Designing an antibody Fv against a DUF86 domain-containing protein

The target is a DUF86 domain-containing protein: MSRHTELRLLDMLDAIERIFSYAKGMRYNNFLTDRKTQDAIVRNIEIIGEAARGIPKTFRVDNPQIPWDEIIGMRNIIVHHYFGILLDVVWDIVKKELPKLKKQIKSIIKVN

The starting Fv, numbered sequentially along each chain, is: VH: QVQLKESGPGLVAPSQSLSITCTVSGFSGWSSGDNWVRQPPGKGLEWLGMISSTDITFYNSALKSRLSISKDNSKSQVFLKMNSLHTDDTARYYCAREKGFALKYWGQGTTLTVSS VL: DIQMTQSPASLSASVGETVTITCRASGNVGDFLAWYQQKQGKSPQLLVYYADELADGVPSRFSGSGSGTQYSLKINSLQPEDFGSYYCQHLFRRPLTFGGGTKLEIK

Predicted starting complex, target first:
Amino acid sequence: MSRHTELRLLDMLDAIERIFSYAKGMRYNNFLTDRKTQDAIVRNIEIIGEAARGIPKTFRVDNPQIPWDEIIGMRNIIVHHYFGILLDVVWDIVKKELPKLKKQIKSIIKVN
Amino acid sequence: QVQLKESGPGLVAPSQSLSITCTVSGFSGWSSGDNWVRQPPGKGLEWLGMISSTDITFYNSALKSRLSISKDNSKSQVFLKMNSLHTDDTARYYCAREKGFALKYWGQGTTLTVSS
Amino acid sequence: DIQMTQSPASLSASVGETVTITCRASGNVGDFLAWYQQKQGKSPQLLVYYADELADGVPSRFSGSGSGTQYSLKINSLQPEDFGSYYCQHLFRRPLTFGGGTKLEIK
Repeated sequence: MSRHTELRLLDMLDAIERIFSYAKGMRYNNFLTDRKTQDAIVRNIEIIGEAARGIPKTFRVDNPQIPWDEIIGMRNIIVHHYFGILLDVVWDIVKKELPKLKKQIKSIIKVN
Repeated sequence: QVQLKESGPGLVAPSQSLSITCTVSGFSGWSSGDNWVRQPPGKGLEWLGMISSTDITFYNSALKSRLSISKDNSKSQVFLKMNSLHTDDTARYYCAREKGFALKYWGQGTTLTVSS
Repeated sequence: DIQMTQSPASLSASVGETVTITCRASGNVGDFLAWYQQKQGKSPQLLVYYADELADGVPSRFSGSGSGTQYSLKINSLQPEDFGSYYCQHLFRRPLTFGGGTKLEIK
């Protein structure tokens, strides 16, 4: 694993940890009315997508357990249509997908 | 690949309740949730509701008082329940999985006839 | 709730013609708009998402366009397999309402 690829994976982990910090102790109904937290989380999802885009395609093919296309694609959709984002989709990402992604990235870094 | 299959009772009397099951298999990647859509004979598509991967539910505003959506993750099943059936509820009922801001994966549908 | 008004409700056309189906939203849907094709007796199939992105395997004779509250599906050079029903749907916020549909018939 190149140093460049390792740095992109660490950027993803840092953004995930920021999202967890912002959402700590928050319920869905609180999230729906907290525009500042929404904006901060969406920005960090964008950062995750940017970092994933910077990882070589050969590395992504070798690690198919991570849904690279969805991560990169979500960044593009969220960036272009910030107003009107389906907040339940953002919530599902934060509560369900990011904890799994964090474990997957840590496992990749530990092995390499 | 993601596959969805609906199963339901086929024929039900008015005033009774409907229960339809959607079995989902072959899931990959991120998912926004599972949706229910119906289509009366010769008519268009009507969105009924959905359940997200974190158990958040949304319903068609006109039908909300009669609808309930739930799931059993251990069996990869999503359930639609509708109370107080009318003959107007006669339709083909579909489940569909939302991905990428579209209903990307559809079941074949199951027909419900409400008749005495 | 955002309502979708689709037109025309029915359309007759010949193979080789170009047709356009339109969809108007009662409020801005931010390009979160999908088009579906439904052939007789079959489930709907995704054609277009995000207003103008073709789903995988969809022929390039299909195209989506529009923004805000006005959207169109264009089918160039109709083929026999294109006859059936077409629906728009917004995915801007729940409930995710459909247009009333357009039945495309051979003339």

All the structures here are computed, and every effect is judged from the modelled interface rather than measured.

What happens if we change F to Y at heavy-chain position 58 and F to L at light-chain position 32?

Result: The pair is predicted to diminish binding sharply. In the starting design, heavy-chain F58 rests against target D88, and light-chain F32 against target I77 and H81. The variant cannot be placed reliably, so either the added hydroxyl or the lost ring could be responsible. The start remains our working design.

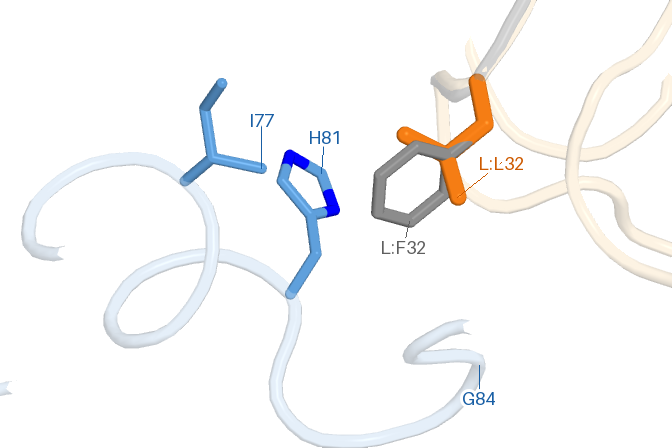
Light-chain F to L at position 32 is overlaid on the earlier pose, with the old side chain gray, the new one orange, and target I77, H81 and G84 blue. The close-ups each come from a single predicted structure, whose polar contacts are dashed; only those that persist from model to model count as bonds in the text.

What about S to H at heavy-chain position 32, in CDR-H1?

Result: Predicted binding is essentially unchanged. Serine grazes target V89 and D92, while the larger histidine settles against V89, and light-chain R94 picks up target L86. The extra contact brings no clear benefit, so serine stays.

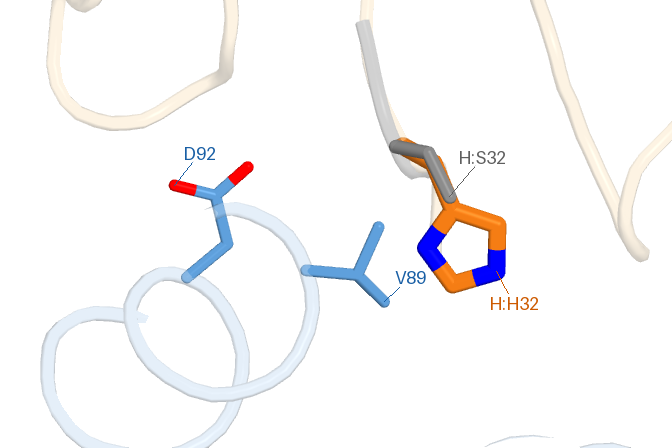
Heavy-chain S to H at position 32 is shown with target V89 and D92.

How does the same loop respond to G to Y at heavy-chain position 29?

Result: This change is predicted to diminish binding. Glycine only brushes target E70, and the tyrosine design has no dependable pose. The loop may need glycine's small size or backbone freedom, and we keep it.

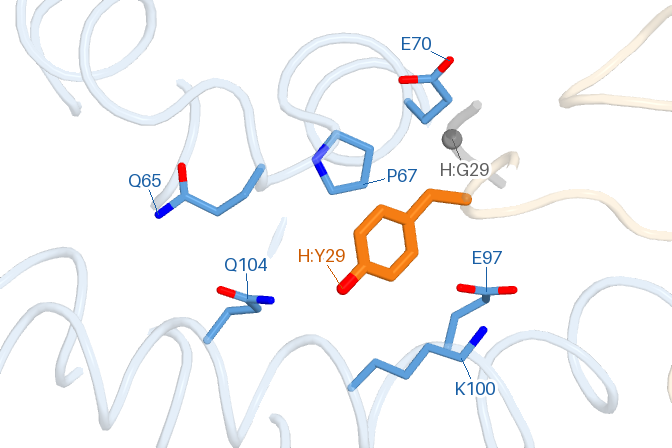
Heavy-chain G to Y at position 29 appears with target residues including P67, E70 and E97.

What does T to S at heavy-chain position 54, in CDR-H2, do?

Result: It is predicted to diminish binding greatly. Threonine lies against target W91, D92 and K96 and hydrogen-bonds to D92. Serine retains the hydroxyl but lacks the methyl group, which suggests that the methyl supplies packing or orients the bond, although there is no trustworthy pose to confirm this. Threonine stays.

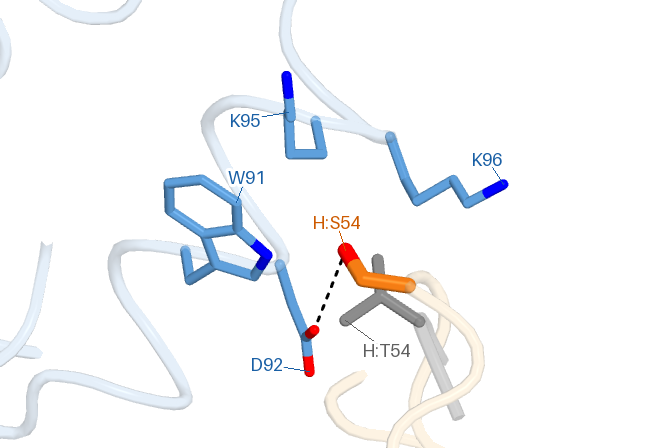
Target W91, D92, K95 and K96 accompany heavy-chain T to S at position 54.

And S to T at heavy-chain position 31?

Result: Modelled binding holds about level. Serine skims target D92 and E97, whereas threonine meets the hydrophobic target residues V89 and I93, and heavy-chain W30 adds target L98. These contacts yield no evident advantage, and the change is not carried forward.

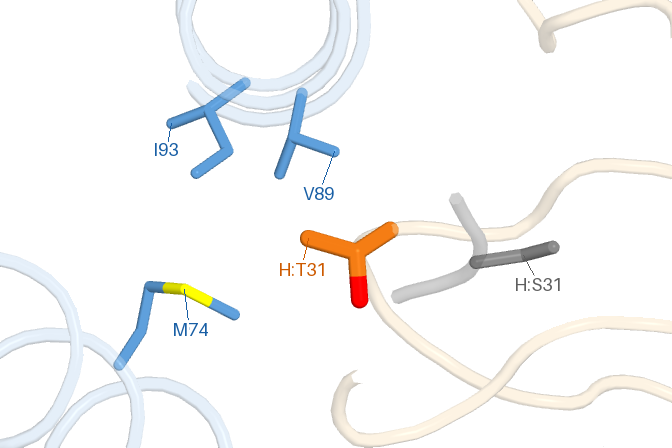
Heavy-chain S to T at position 31 is drawn with target M74, V89 and I93.

Turning to CDR-L3, what follows from F to Y at light-chain position 92?

Result: The change is predicted to diminish binding steeply and is dropped. Phenylalanine lies on target G84, where the absence of a side chain lets a ring approach the backbone. Tyrosine gives no reliable pose, perhaps because its hydroxyl is hard to accommodate there.

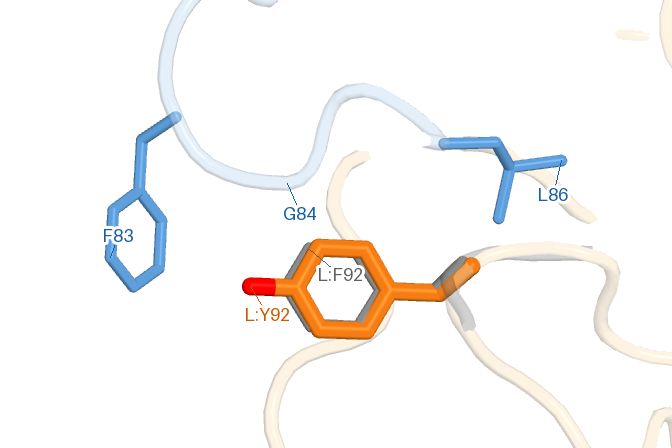
Light-chain F to Y at position 92 is overlaid on the earlier pose beside target F83, G84 and L86.

What if we instead change F to L at light-chain position 92?

Result: Leucine, too, is predicted to diminish binding severely. It is hydrophobic, but its branched shape may be a poor substitute for a flat ring against target G84. Its own contacts are uncertain, and the working design is unchanged.

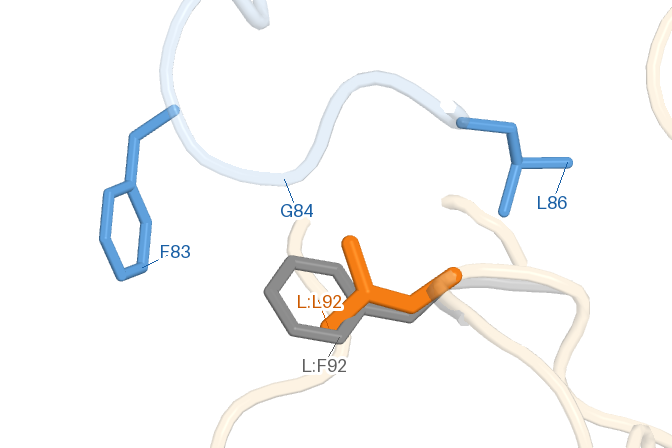
Light-chain F to L at position 92 is superimposed on the earlier pose with target F83, G84 and L86.

How does a design fare with S to N at heavy-chain position 32 and R to V at light-chain position 93?

Result: Together they are predicted to diminish binding greatly, and neither is kept. Heavy-chain S32 has only glancing contact with target V89 and D92, as does light-chain R93 with target L86. The variant has no credible pose, and such faint contacts do not explain the loss.

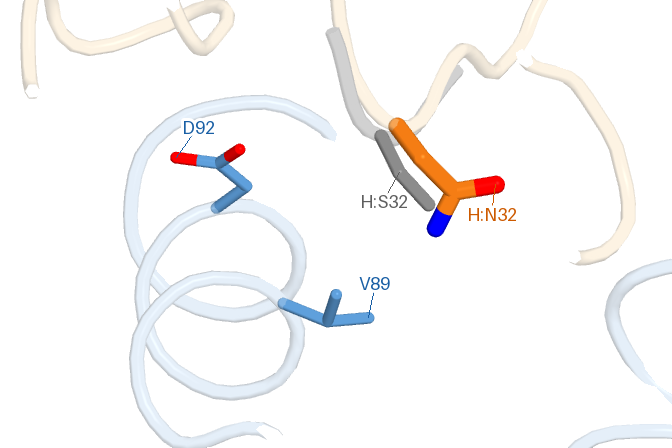
Heavy-chain S to N at position 32 appears beside target V89 and D92.

What would you expect from G to M at heavy-chain position 100, in CDR-H3?

Result: This is predicted to boost binding. Glycine makes no consistent contact, while methionine reaches target E70, G73 and M74. Its flexible, nonpolar side chain probably fills the space that G73 leaves on the target helix. Heavy-chain W30 also trades target M74 for L98, and light-chain R94 gains target L86. This becomes the working design.

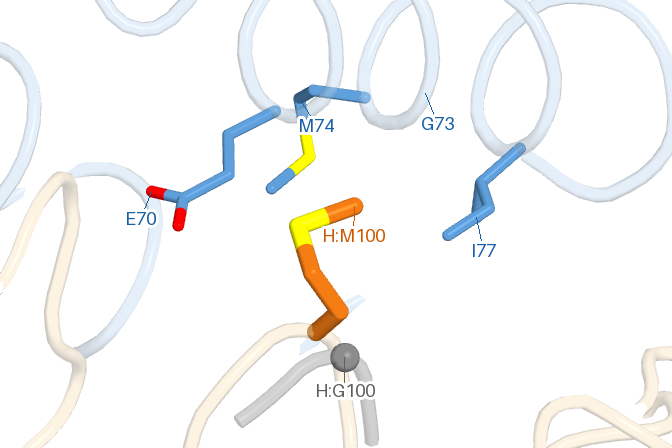
Heavy-chain G to M at position 100 is shown with target E70, G73, M74 and I77.

From there, what comes of W to K at position 30 and F to V at position 101, both in the heavy chain?

Result: The combination is predicted to diminish binding sharply and is set aside. Heavy-chain W30 covers target P67, E70, I71, I93, E97 and L98, with a backbone hydrogen bond to E70. Heavy-chain F101 covers target M74, I77, I85, L86 and V89. Charged lysine and small valine plausibly cannot cover these largely hydrophobic surfaces, but the pose is uncertain and the two effects cannot be separated.

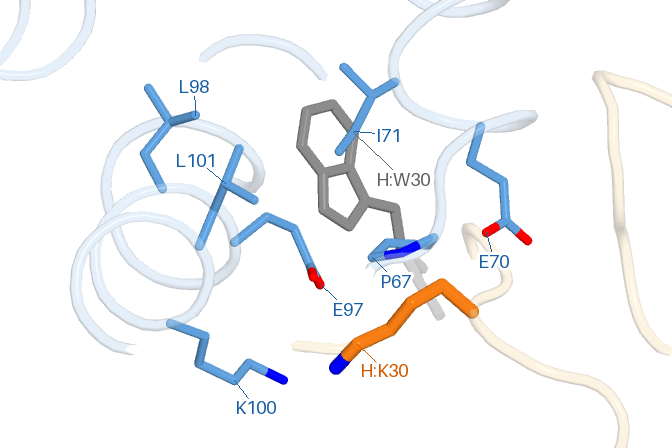
Heavy-chain W to K at position 30 appears with target residues including P67, E70, I71 and E97.

What about S to T at heavy-chain position 52 with K to R at heavy-chain position 99?

Result: These changes are predicted to diminish binding greatly. Heavy-chain S52 lightly touches target D92, and heavy-chain K99 forms a salt bridge with target E70. The replacements preserve hydroxyl and charge, yet no dependable pose emerges, so shape may matter at one or both sites. Neither is kept.

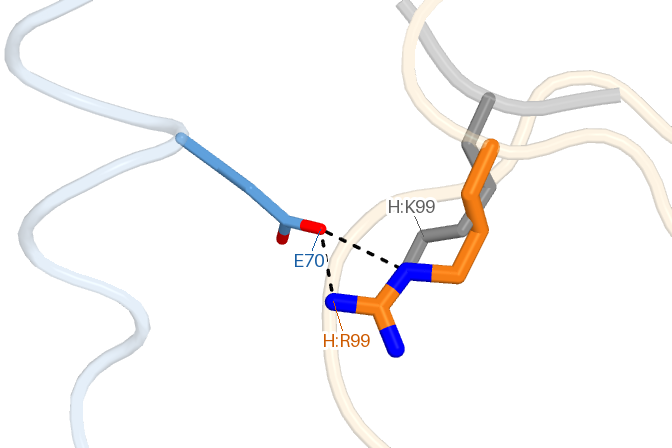
Heavy-chain K to R at position 99 is drawn with target E70.

In the light chain, what happens with G to F at position 30 and F to A at position 92?

Result: The pair is predicted to boost binding. Where glycine grazes target H81, light-chain F30 makes a backbone hydrogen bond to it and lies against target F83 and G84. Light-chain A92 gives up the old ring's packing and only brushes target G84 and L86. Hydrogen bonds also appear from heavy-chain S31 to target E97 and from heavy-chain S52 to target D92. The new ring may take over at target G84, which would explain why losing light-chain F92 is tolerated here, though neither change is tested alone. Both enter the working design.

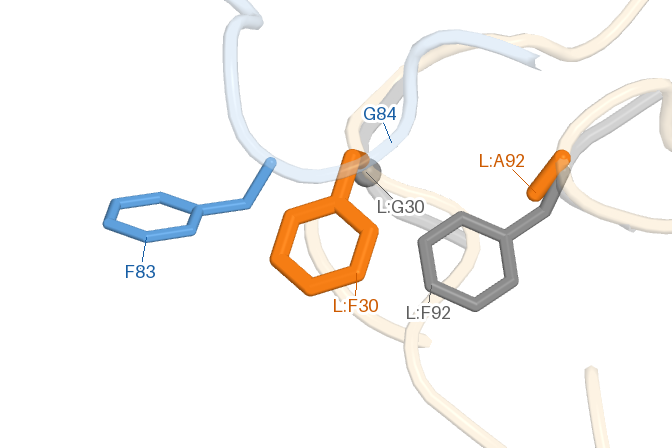
Light-chain G to F at position 30 and F to A at position 92 are shown with target F83 and G84.

What does S to T at heavy-chain position 52 do by itself?

Result: It is predicted to diminish binding. Serine now hydrogen-bonds to target D92, while threonine merely skims target D88 and D92. The added methyl may turn the hydroxyl away, and a new contact between light-chain Y50 and target H81 does not compensate. Serine stays.

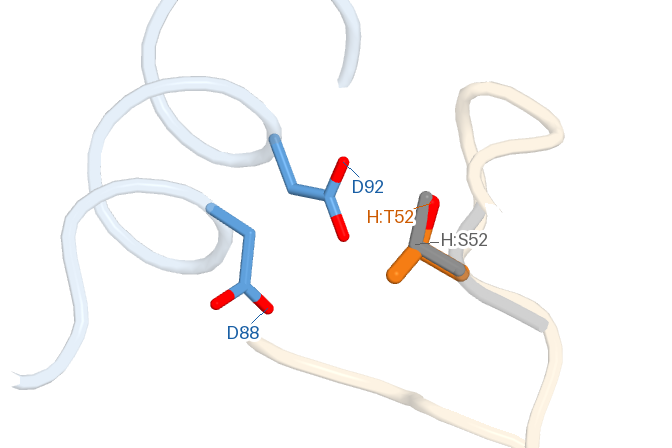
Target D88 and D92 accompany heavy-chain S to T at position 52.

How about S to L at heavy-chain position 53 with L to Y at light-chain position 91?

Result: This pairing is predicted to diminish binding and is not adopted. Serine hydrogen-bonds to target D92; heavy-chain L53 does so through its backbone and leans on target D92, K96 and E97. Either residue at light-chain position 91 scarcely reaches target L86. Heavy-chain T54 gains target K95 and light-chain F32 gains target H80, but light-chain F30 and F32 lose target G84, and light-chain D31 loses target H81. That disturbance of CDR-L1 may outweigh the gains.

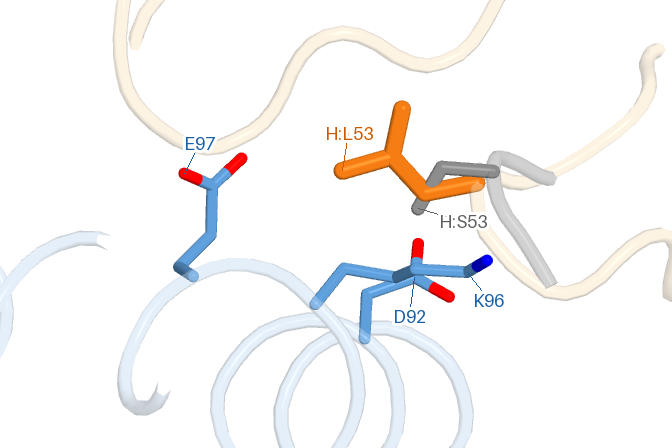
Heavy-chain S to L at position 53 appears with target D92, K96 and E97.

What follows from S to L at heavy-chain position 31 and R to Y at light-chain position 93?

Result: Together they are predicted to diminish binding. The tyrosine rests on target I85, where arginine only grazes target L86, and light-chain Y50 gains target H81. However, the leucine just skims target D92 and E97, lacking serine's backbone hydrogen bond to E97, and heavy-chain S52 loses its bond to target D92. Those polar losses may be the cost, and neither change is kept.

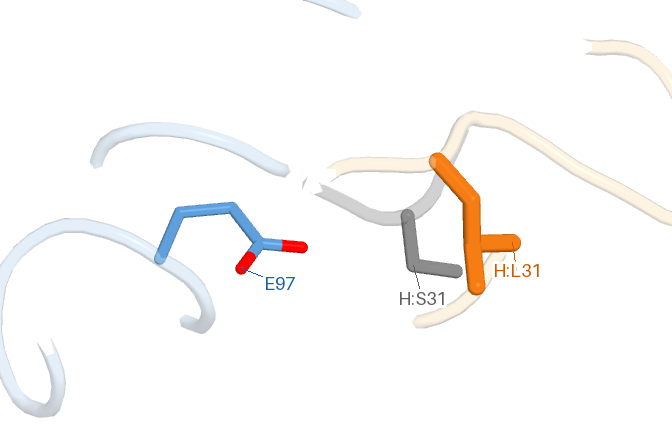
Heavy-chain S to L at position 31 is drawn with target E97.

What if S to L at heavy-chain position 31 comes with W to F at heavy-chain position 30?

Result: This combination is also predicted to diminish binding and is dropped. Phenylalanine retains target P67, E70, I71 and E97 but loses tryptophan's contact with M74 and I93 and its backbone bond to E70. Leucine keeps the bond to target E97 and meets target V89 and I93. Meanwhile, heavy-chain F101 loses target L86 and light-chain D31 loses target H81. The smaller ring may cover too little, though leucine could share the blame.

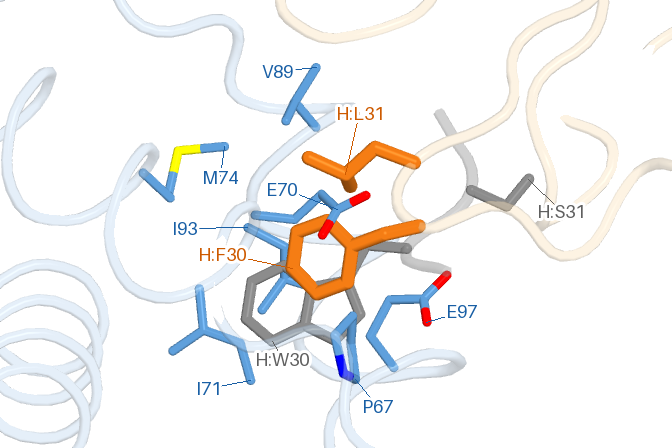
Heavy-chain W to F at position 30 and S to L at position 31 appear with target residues including I71, M74, V89 and I93.

What do you expect from S to L at heavy-chain position 53 with F to Y at light-chain position 32?

Result: These changes are predicted to boost binding. Light-chain Y32 keeps phenylalanine's contacts with target I77, G84 and I85, and replaces packing against target H81 with a hydrogen bond to its backbone. Heavy-chain L53 bonds to target D92 through its own backbone and rests against target D92 and K96, while heavy-chain T54 gains target K95. Heavy-chain S31 and S52 lose their hydrogen bonds. The leucine's earlier showing makes tyrosine a plausible contributor, but neither change is isolated. Both join the working design.

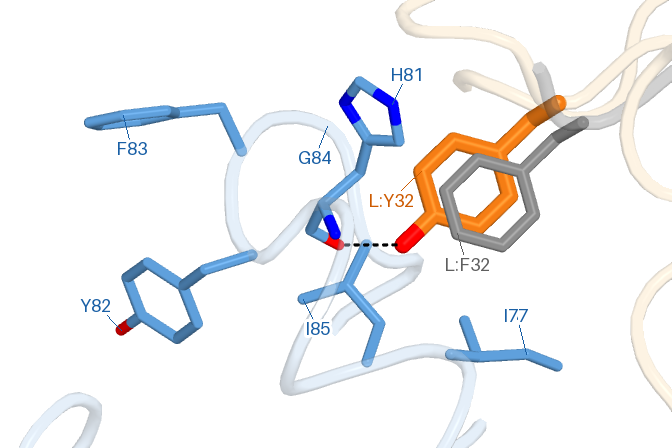
Light-chain F to Y at position 32 is shown with target residues including I77, H81, G84 and I85.

On this background, what does S to L at heavy-chain position 31 do alone?

Result: It is predicted to diminish binding sharply. Serine only brushes target E97, whereas leucine makes a backbone hydrogen bond to it and meets target I93. Heavy-chain W30, S52 and L53 gain interactions too. Yet heavy-chain F101 loses target I85, light-chain F30 loses target G84, and light-chain Y32 loses its bond to target H81. Bulk here may tilt the antibody away from that target loop, so serine stays.

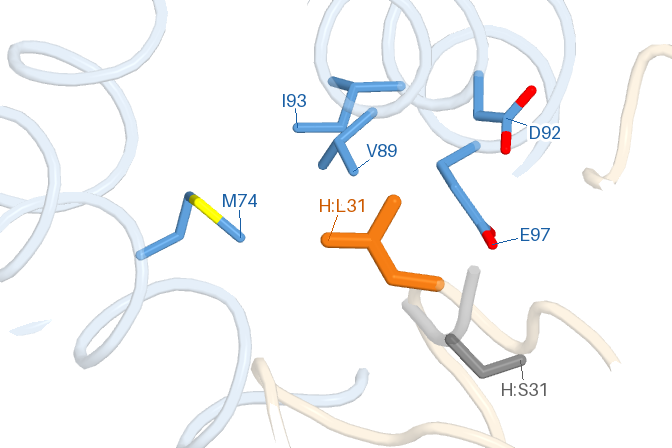
Heavy-chain S to L at position 31 appears with target M74, V89, D92, I93 and E97.

The best design overall carries heavy-chain S to L at position 53 and G to M at position 100, with light-chain G to F at position 30, F to Y at position 32 and F to A at position 92. Together these are predicted to boost binding greatly over the start, and the interface is modelled with confidence.

Its sequence is: VH: QVQLKESGPGLVAPSQSLSITCTVSGFSGWSSGDNWVRQPPGKGLEWLGMISLTDITFYNSALKSRLSISKDNSKSQVFLKMNSLHTDDTARYYCAREKMFALKYWGQGTTLTVSS VL: DIQMTQSPASLSASVGETVTITCRASGNVFDYLAWYQQKQGKSPQLLVYYADELADGVPSRFSGSGSGTQYSLKINSLQPEDFGSYYCQHLARRPLTFGGGTKLEIK

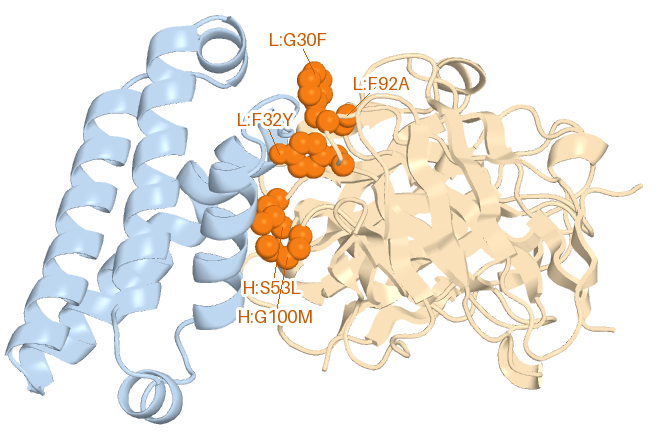
The whole final complex shows the target in pale blue, the binder in pale orange, and the side chains that differ from the start as orange spheres.

So what does this target want from a binder? The predictions favor large hydrophobic side chains against its helices: heavy-chain W30 over target I71, M74 and I93, heavy-chain M100 over target G73, and heavy-chain F101 among target M74, I77 and V89. Along the target loop from H81 to L86, they favor aromatic cover of G84, supplied by light-chain F30 and Y32, with the tyrosine also bonding to the target backbone.

Around that core, the favored design pairs heavy-chain K99 with target E70 and light-chain R94 with target D88 in salt bridges. Near target D92, the predictions prefer threonine at heavy-chain position 54 and serine at heavy-chain position 52, and accept leucine between them when light-chain Y32 is present.

They disfavor tyrosine at heavy-chain position 29, leucine at heavy-chain position 31, designs that replace the core heavy-chain aromatics, and removal of light-chain F92 without a new ring nearby. Even conservative swaps can diminish predicted binding, and added contacts appear to help only when the hold on the target loop survives.